# Designing a minibinder for a helical site on UPF0251 protein GX764_07965

A binding site that mixes greasy and charged side chains poses a problem of solvation. Covering nonpolar surface is favorable, but taking water away from a charge is costly unless a polar partner replaces it. The helical site on UPF0251 protein GX764_07965 has both kinds of surface side by side, and a 92-residue minibinder must accommodate them together.

Target sequence: MPRPKKCRRVEYMPTLTYFKPAGVPLRELEEVRLTVEELEAVRLKDLEGLDQEDCAARMAISRPTFQRLLTEARTKIAEAFVQGKAIRIEGGHFTISGSPQGHGHGHGRGAGNGRRFRGR

Starting binder sequence: SRRFERAAREALRLADRAIRKAEDPAVRRLLRRQRRLLAEEPRASPGDQRVGLLVVAAILMLREFEDQPSEKTVRVFREVVRALRRYRRARQ

The two are predicted to dock like this:
Amino acid sequence: MPRPKKCRRVEYMPTLTYFKPAGVPLRELEEVRLTVEELEAVRLKDLEGLDQEDCAARMAISRPTFQRLLTEARTKIAEAFVQGKAIRIEGGHFTISGSPQGHGHGHGRGAGNGRRFRGR
Amino acid sequence: SRRFERAAREALRLADRAIRKAEDPAVRRLLRRQRRLLAEEPRASPGDQRVGLLVVAAILMLREFEDQPSEKTVRVFREVVRALRRYRRARQ
Repeated sequence: MPRPKKCRRVEYMPTLTYFKPAGVPLRELEEVRLTVEELEAVRLKDLEGLDQEDCAARMAISRPTFQRLLTEARTKIAEAFVQGKAIRIEGGHFTISGSPQGHGHGHGRGAGNGRRFRGR
Repeated sequence: SRRFERAAREALRLADRAIRKAEDPAVRRLLRRQRRLLAEEPRASPGDQRVGLLVVAAILMLREFEDQPSEKTVRVFREVVRALRRYRRARQ
């Protein structure tokens, strides 16, 4: 029996969900759909610079699952930039990190001690 | 800008690593050609959004190749470099 698919944990919900190339009429635009967890994978790995194991842990998924998400996300973004397609961020199977935890979290720690990104 | 220059240096660093990692001589030759084309330095038009987006696309594909080499990844990387080259030639 396959296990139920785990919800990926996402720490940031995007507020801007549609990006288009300038100078292309809307009726001529093709779209690439990027799911919220695909965007999160790129954010953690390529923006924050975490190791894949740490990224997977932050998203509460396995490292192979993280790698598959990352590969899909990177390729979709690169194709959109090369081909002049719009990117629409929508859909996916995820939960928002820290939503039931009230108080001052998300980022509430100042500098902490380390430059390392290990569970901090 | 500094962000563009940093991104361009990152792309070149990643391309050099991809060349060393490539096992197929034909792939290595293709990567060397693309690296040379990527290294063209257009000091005349810094901050162009299209150049910046294409440099980001190159970085993503080179990171993907380093993480998990595949024919598709190399093909997309070549298309990124071709797009950058066409854009720069059109501006000359």

Binder helix 3 supplies most of the starting interface. Its Leu53, Leu54, Val56 and Ala57, with Val80 from helix 4, cover the target's Ala78, Phe81 and Val82. Binder Leu60 and Met61 lie against the target helix around Arg74. Farther along, binder Arg63 pairs with target Asp46, while binder Glu64 and Asp67 pair with target Arg74.

However reasonable they seem, all structures and binding effects described here are computed, not measured. Each trial makes several substitutions in the running best, which at first is the starting binder.

## 1. Positions 54, 63, 67 and 79

Leu54 to Trp, Arg63 to Glu, Asp67 to Tyr and Glu79 to Val are together predicted to diminish binding greatly. No reliable bound arrangement emerges, so we must reason from the old contacts. Glutamate at 63 would face target Asp46 with a like charge, and tyrosine at 67 cannot keep the salt bridge to target Arg74. Either could destabilize the polar region, and the starting binder is kept.

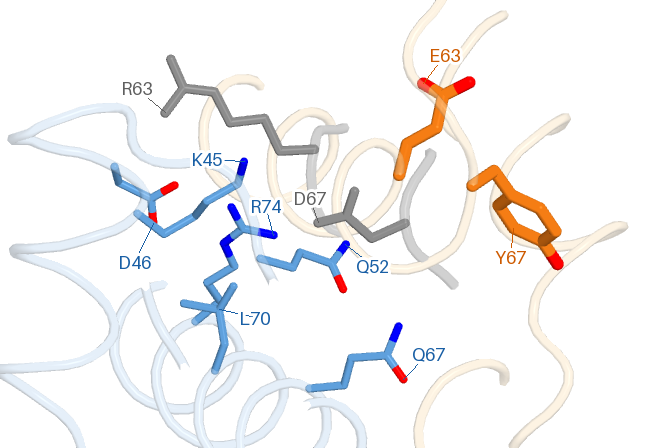
Arg63 to Glu and Asp67 to Tyr, with old side chains gray, new ones orange, and target residues, including Asp46 and Arg74, blue. Only one of the repeated predictions is pictured each time, with dashes for its possible hydrogen bonds; the description keeps to bonds found in a majority of the models.

## 2. Positions 63, 64, 67 and 79

Combining Arg63 to Met, Glu64 to Asn, Asp67 to Tyr and Glu79 to Phe is predicted to diminish binding sharply. The binder's placement becomes uncertain, and the set is dropped. No charge is reversed here, but target Asp46 and Arg74 are deprived of their salt-bridge partners, which may be damaging enough.

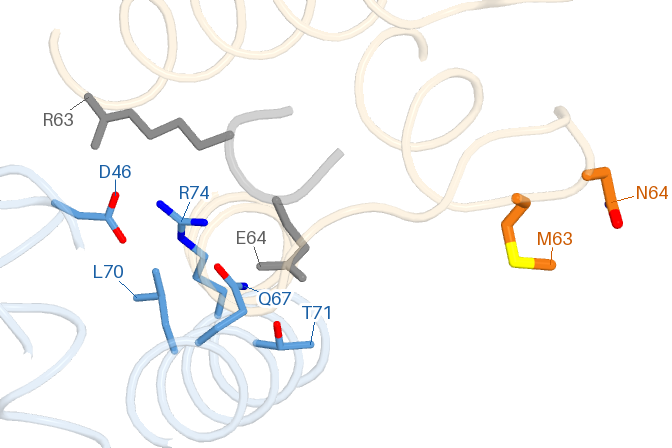
Glu64 to Asn and Arg63 to Met, overlaid on the earlier pose near target Asp46, Thr71 and Arg74.

## 3. Positions 52, 67, 70 and 79

Gly52 to Phe, Asp67 to Glu, Ser70 to Asn and Glu79 to Gln leave predicted binding about the same. Glutamate, one methylene longer than aspartate, keeps the salt bridge from 67 to target Arg74 and also reaches target Lys45. Binder positions 52 and 70 make no lasting contact, and 79 still only grazes target Val82. An added salt bridge thus need not improve a design, and the running best stands.

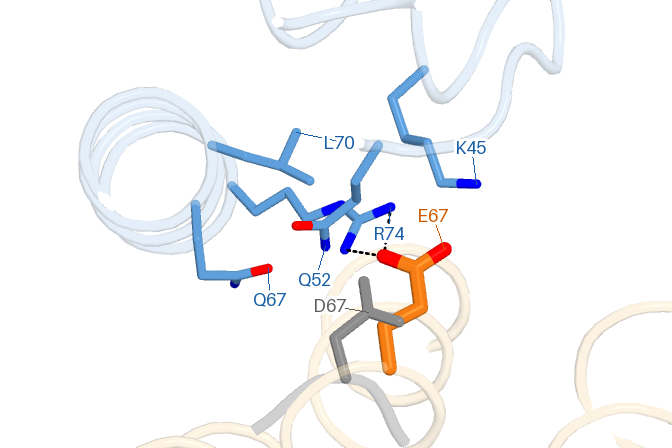
Asp67 to Glu beside target Lys45, Gln52 and Arg74.

## 4. Positions 53, 54 and 63

The set Leu53 to Ile, Leu54 to Phe and Arg63 to Ile is predicted to diminish binding severely. It gives no convincing complex and is discarded. Binder Arg63 engages both the carboxylate and the backbone of target Asp46, and an isoleucine side chain can bond to neither. Reshaping the leucines that rest on target Phe81 and Val82 may add to the cost.

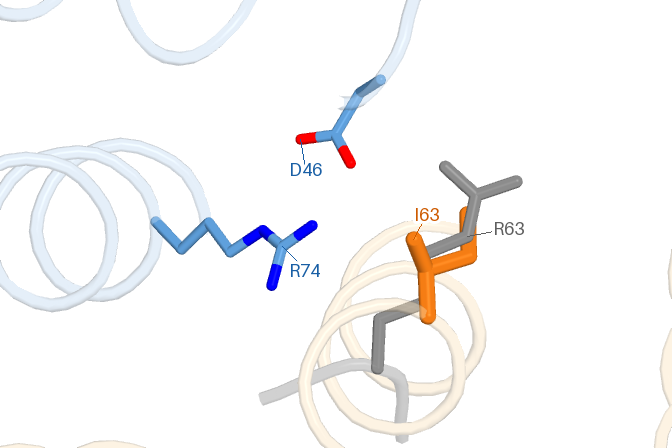
Arg63 to Ile with target Asp46 and Arg74.

## 5. Positions 61, 67, 72 and 80

Met61 to Glu, Asp67 to Glu, Lys72 to Arg and Val80 to Ile are predicted to diminish binding greatly. The bound geometry is unresolved, and nothing is retained. Binder Met61 lies against target Arg74, Thr75 and Ala78, where a carboxylate would probably be partly stripped of water. Since Glu67 is tolerated in trial 3, Glu61 is a likelier cause, although it is not tested alone.

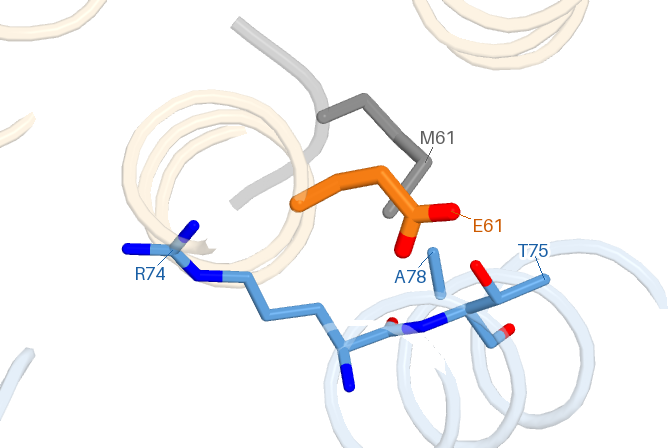
Met61 to Glu, superimposed on the earlier pose beside target Arg74, Thr75 and Ala78.

## 6. Positions 50, 64, 67 and 72

Arg50 to Gln, Glu64 to Gln, Asp67 to Glu and Lys72 to Arg are predicted to boost binding, and all four enter the running best. Binder Gln50 gains a hydrogen bond to the backbone of target Phe81. Binder Gln64 trades the salt bridge with target Arg74 for a hydrogen bond, keeping its packing and its bond to target Thr71. Binder Glu67 pairs with target Lys45 and Arg74 and hydrogen-bonds to target Gln52. In helix 4, binder Arg72 rests on target Thr75, which the lysine only brushed.

A neutral amide at 64 may be cheaper to bury than a carboxylate, but the gain cannot be assigned to one substitution.

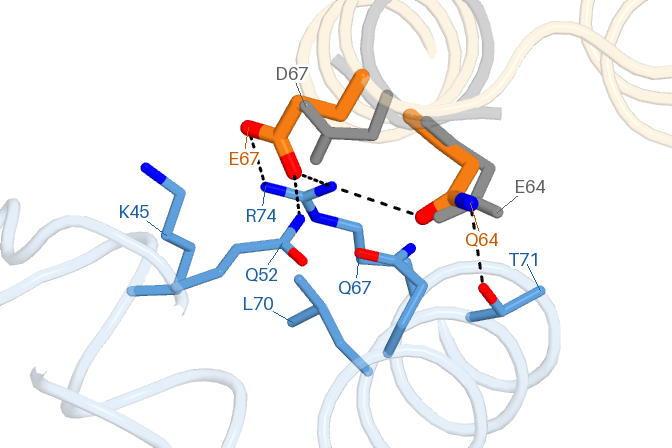
Glu64 to Gln and Asp67 to Glu among target Lys45, Gln52, Thr71 and Arg74.

## 7. Positions 53, 56, 64 and 76

Introducing Leu53 to Phe, Val56 to Ile, Gln64 to Tyr and Val76 to Asn is predicted to diminish binding steeply. The variant has no dependable placement and is set aside. A rigid ring at 64 probably cannot reproduce glutamine's hydrogen bonds to target Thr71 and Arg74, while the larger side chains at 53 and 56 may crowd target Phe81.

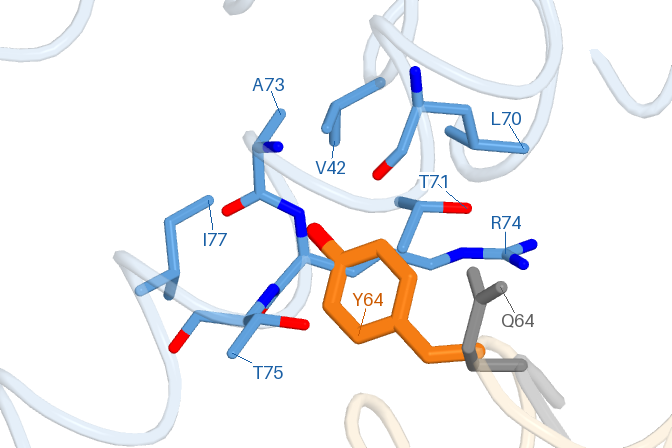
Gln64 to Tyr, placed on the earlier pose near target Leu70, Thr71 and Arg74.

## 8. Positions 49, 57 and 64

Together, Gln49 to Ile, Ala57 to Thr and Gln64 to Trp are predicted to diminish binding greatly. No trustworthy complex results, and the running best holds. Crowding is a plausible reason: the methyl of binder Ala57 sits against target Ala78 and Phe81, where threonine adds a branch and a hydroxyl. Tryptophan is likewise much bulkier than the glutamine beside target Thr71.

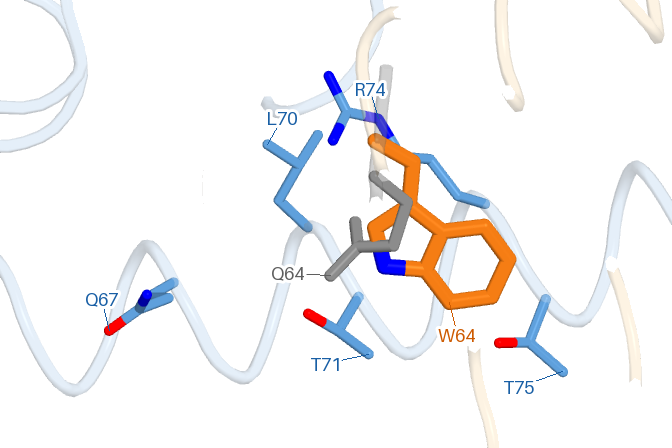
Gln64 to Trp with target Thr71, Arg74 and Thr75.

## 9. Positions 15, 42 and 48

Together, Ala15 to Leu, Pro42 to Val and Asp48 to Ser are predicted to boost binding, and this variant becomes the running best. The sites lie in binder helix 1, helix 2 and a loop, respectively, and none holds a contact with the target before or after. Binder Gln50 even loses its hydrogen bond to target Phe81, so these contacts do not explain the gain. Leucine might improve internal packing, and removing proline might regularize a helix, but both ideas are conjecture.

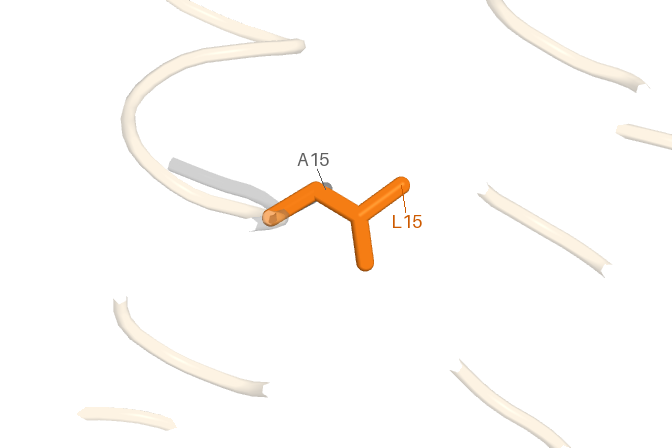
Ala15 to Leu, with no target residue near enough to appear.

## 10. Positions 56, 60, 63 and 72

The combination of Val56 to Met, Leu60 to Thr, Arg63 to Lys and Arg72 to Tyr is predicted to diminish binding severely. Its interface cannot be modelled with confidence, and it is not kept. Threonine may be too short to fill leucine's place against target Asp46, Arg74 and Ile77. Lysine preserves the charge at 63 but not arginine's hydrogen-bonding geometry. Tyrosine forfeits the salt bridge that binder Arg72 now makes with target Glu72.

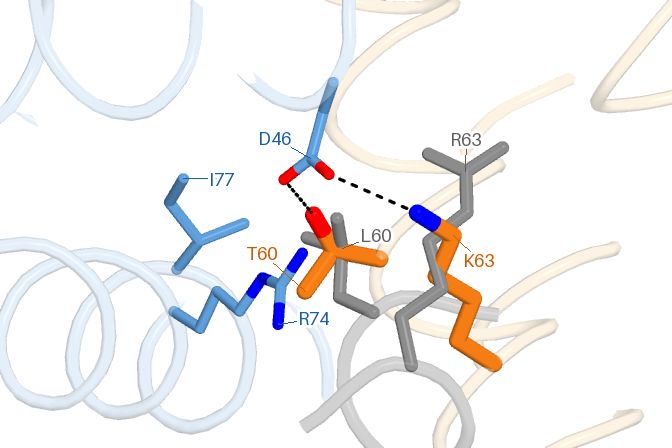
Leu60 to Thr and Arg63 to Lys beside target Asp46, Arg74 and Ile77.

## 11. Positions 60, 67 and 76

Leu60 to Asn, Glu67 to Arg and Val76 to Ile are predicted to diminish binding sharply, leaving the running best unchanged. No clear docking arrangement is found. Asparagine would put a polar amide against target Ile77, and arginine would bring positive charge toward target Lys45 and Arg74, probably turning attraction into repulsion.

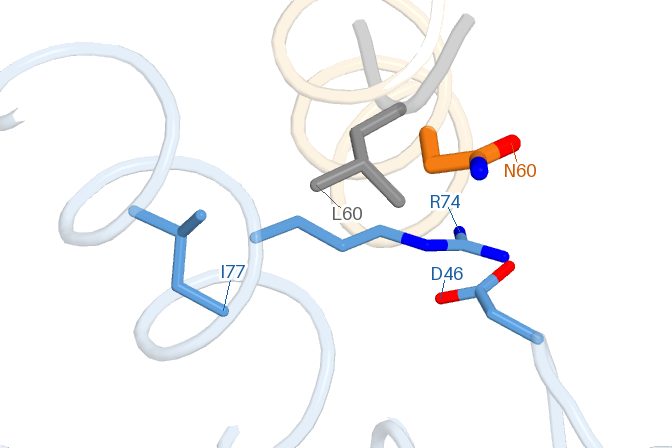
Leu60 to Asn, overlaid on the earlier pose with target Asp46, Arg74 and Ile77.

## 12. Positions 63, 76 and 79

Changing Arg63 to Met, Val76 to Leu and Glu79 to Arg is predicted to diminish binding greatly. The complex is poorly defined, and the set is dropped. Binder positions 76 and 79 only skim the target in the running best, so suspicion falls mainly on 63. Methionine has much of arginine's reach but cannot form its bonds to target Asp46.

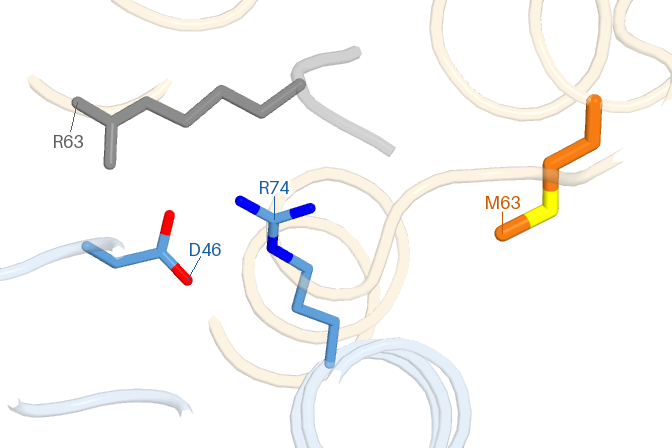
Arg63 to Met, set on the earlier pose near target Asp46 and Arg74.

## 13. Positions 56, 68, 72 and 85

Val56 to Leu, Gln68 to Asp, Arg72 to Gln and Arg85 to Glu are predicted to diminish binding by a wide margin, and none is retained. Binder Leu56 still meets target Phe81, and position 85 stays off the interface. However, binder Asp68, in a loop, only grazes target Gln67, where glutamine packed. Binder Gln72 loses the salt bridge to target Glu72 and most contact with target Thr75, and binder Val80 leaves target Val82. The support flanking helix 3 appears to loosen.

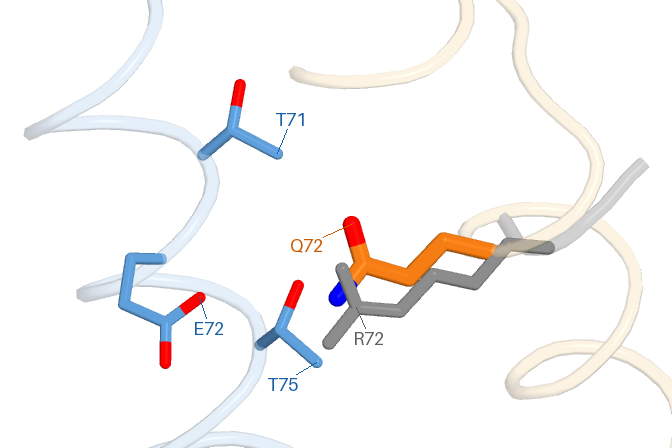
Arg72 to Gln on the binder, beside target Thr71, Glu72 and Thr75.

## 14. Positions 57, 60, 61 and 76

The set Ala57 to Phe, Leu60 to Gln, Met61 to Lys and Val76 to Glu is predicted to diminish binding steeply. It yields no credible bound structure and is discarded. Phenylalanine probably overfills alanine's space against target Ala78 and Phe81, while glutamine and lysine would bring polar groups into the packing around target Arg74 and Ile77.

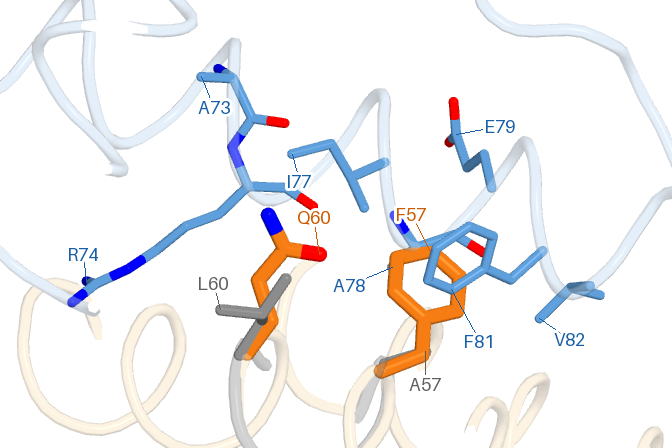
Ala57 to Phe and Leu60 to Gln, superimposed on the earlier pose near target Arg74, Ile77, Ala78 and Phe81.

## 15. Positions 53, 68 and 79

With Leu53 to Met, Gln68 to Asn and Glu79 to Gln, predicted binding is essentially unchanged, and the running best stays. Flexible methionine still covers target Phe81, the shorter amide still rests on target Gln67, and binder position 79 remains marginal. Preserving these contacts probably accounts for the tolerance.

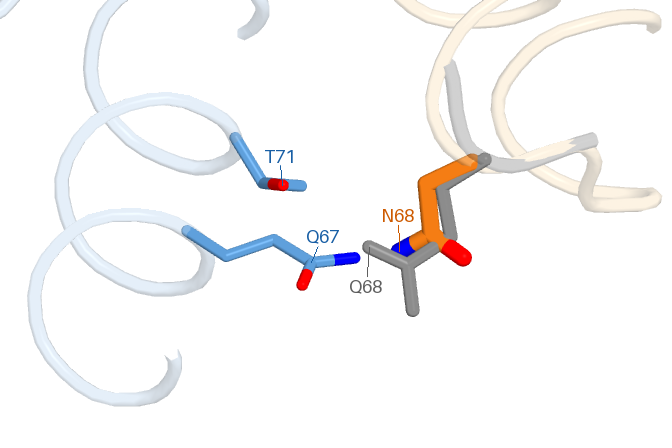
Gln68 to Asn with target Gln67 and Thr71.

## 16. Positions 64, 72 and 79

Gln64 to Tyr, Arg72 to Gln and Glu79 to Tyr are predicted to diminish binding severely. The binder cannot be placed reliably, and nothing carries forward. Two suspected liabilities recur: a ring replaces the amide bonded to target Thr71 and Arg74, and target Glu72 is denied its positive partner.

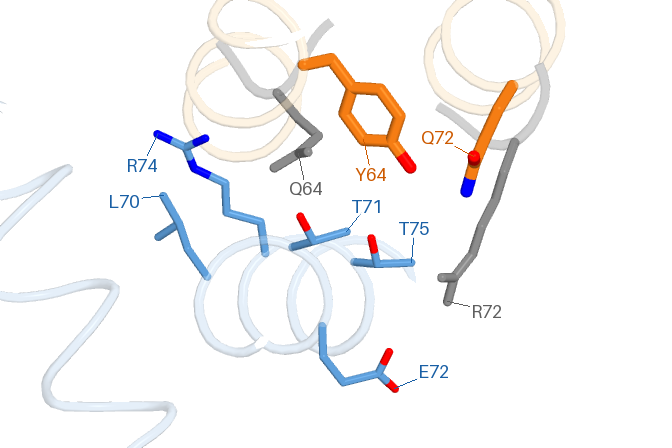
Gln64 to Tyr and Arg72 to Gln, overlaid on the earlier pose near target Thr71, Glu72, Arg74 and Thr75.

## 17. Positions 53, 57, 64 and 67

Combining Leu53 to Glu, Ala57 to Leu, Gln64 to Asn and Glu67 to Leu is predicted to diminish binding greatly. The geometry is again uncertain, and the running best holds. Asparagine may fall short of target Thr71 and Arg74, and leucine at 67 cannot form salt bridges. Added charge and bulk beside target Phe81 could matter just as much.

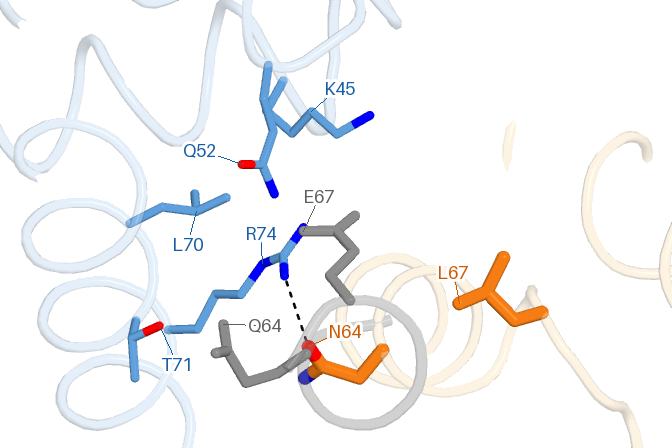
Gln64 to Asn and Glu67 to Leu among target Lys45, Gln52, Thr71 and Arg74.

## 18. Positions 5, 48, 68 and 72

Glu5 to Arg, Ser48 to Asp, Gln68 to Asp and Arg72 to Gln are predicted to diminish binding, though less than in trial 13, and are not adopted. Binder positions 5 and 48 remain without stable target contacts. Once more, binder Asp68 only brushes target Gln67, and the salt bridge to target Glu72 disappears. Binder Met61 also slips off target Thr75. Since asparagine is tolerated at 68, any penalty from aspartate more likely reflects charge than length.

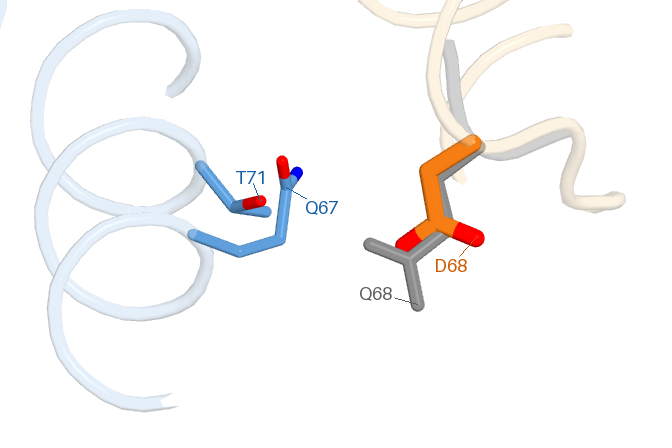
Gln68 to Asp beside target Gln67 and Thr71.

## What this target wants from a binder

The overall best is the design from trial 9, which has a confidently modelled interface and is predicted to bind far better than the start. It carries Arg50 to Gln, Glu64 to Gln, Asp67 to Glu and Lys72 to Arg from trial 6, plus Ala15 to Leu, Pro42 to Val and Asp48 to Ser.

Final binder sequence: SRRFERAAREALRLLDRAIRKAEDPAVRRLLRRQRRLLAEEVRASPGSQQVGLLVVAAILMLRQFEEQPSERTVRVFREVVRALRRYRRARQ

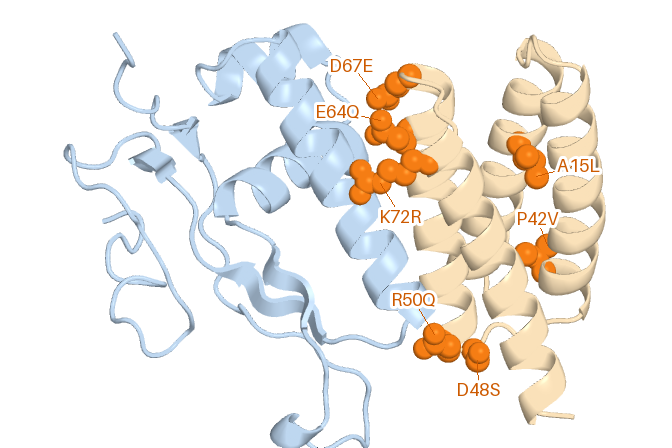
The final complex, with the target pale blue, the binder pale orange and side chains that differ from the start as orange spheres.

Because substitutions always come in groups, preferences at single positions are inferences. The predictions favor a closely fitted nonpolar face on binder helix 3: leucine or methionine at 53, Leu54, Val56 and a small Ala57 over target Ala78, Phe81 and Val82, followed by binder Leu60 and Met61 around target Arg74.

In the polar region, they favor arginine at 63 for target Asp46, glutamine at 64 for target Thr71 and Arg74, and glutamate at 67 for target Lys45, Gln52 and Arg74. Alongside, they favor a neutral amide at 68 against target Gln67, arginine at 72 for target Glu72 and Thr75, and valine at 80 against target Val82. Positions away from the interface can matter too.

The predictions disfavor sets that enlarge binder Ala57, put polar or charged groups at 60 or 61, replace Arg63, place a ring or a shorter amide at 64, remove the charge at 67 or 72, or add a negative charge at 68.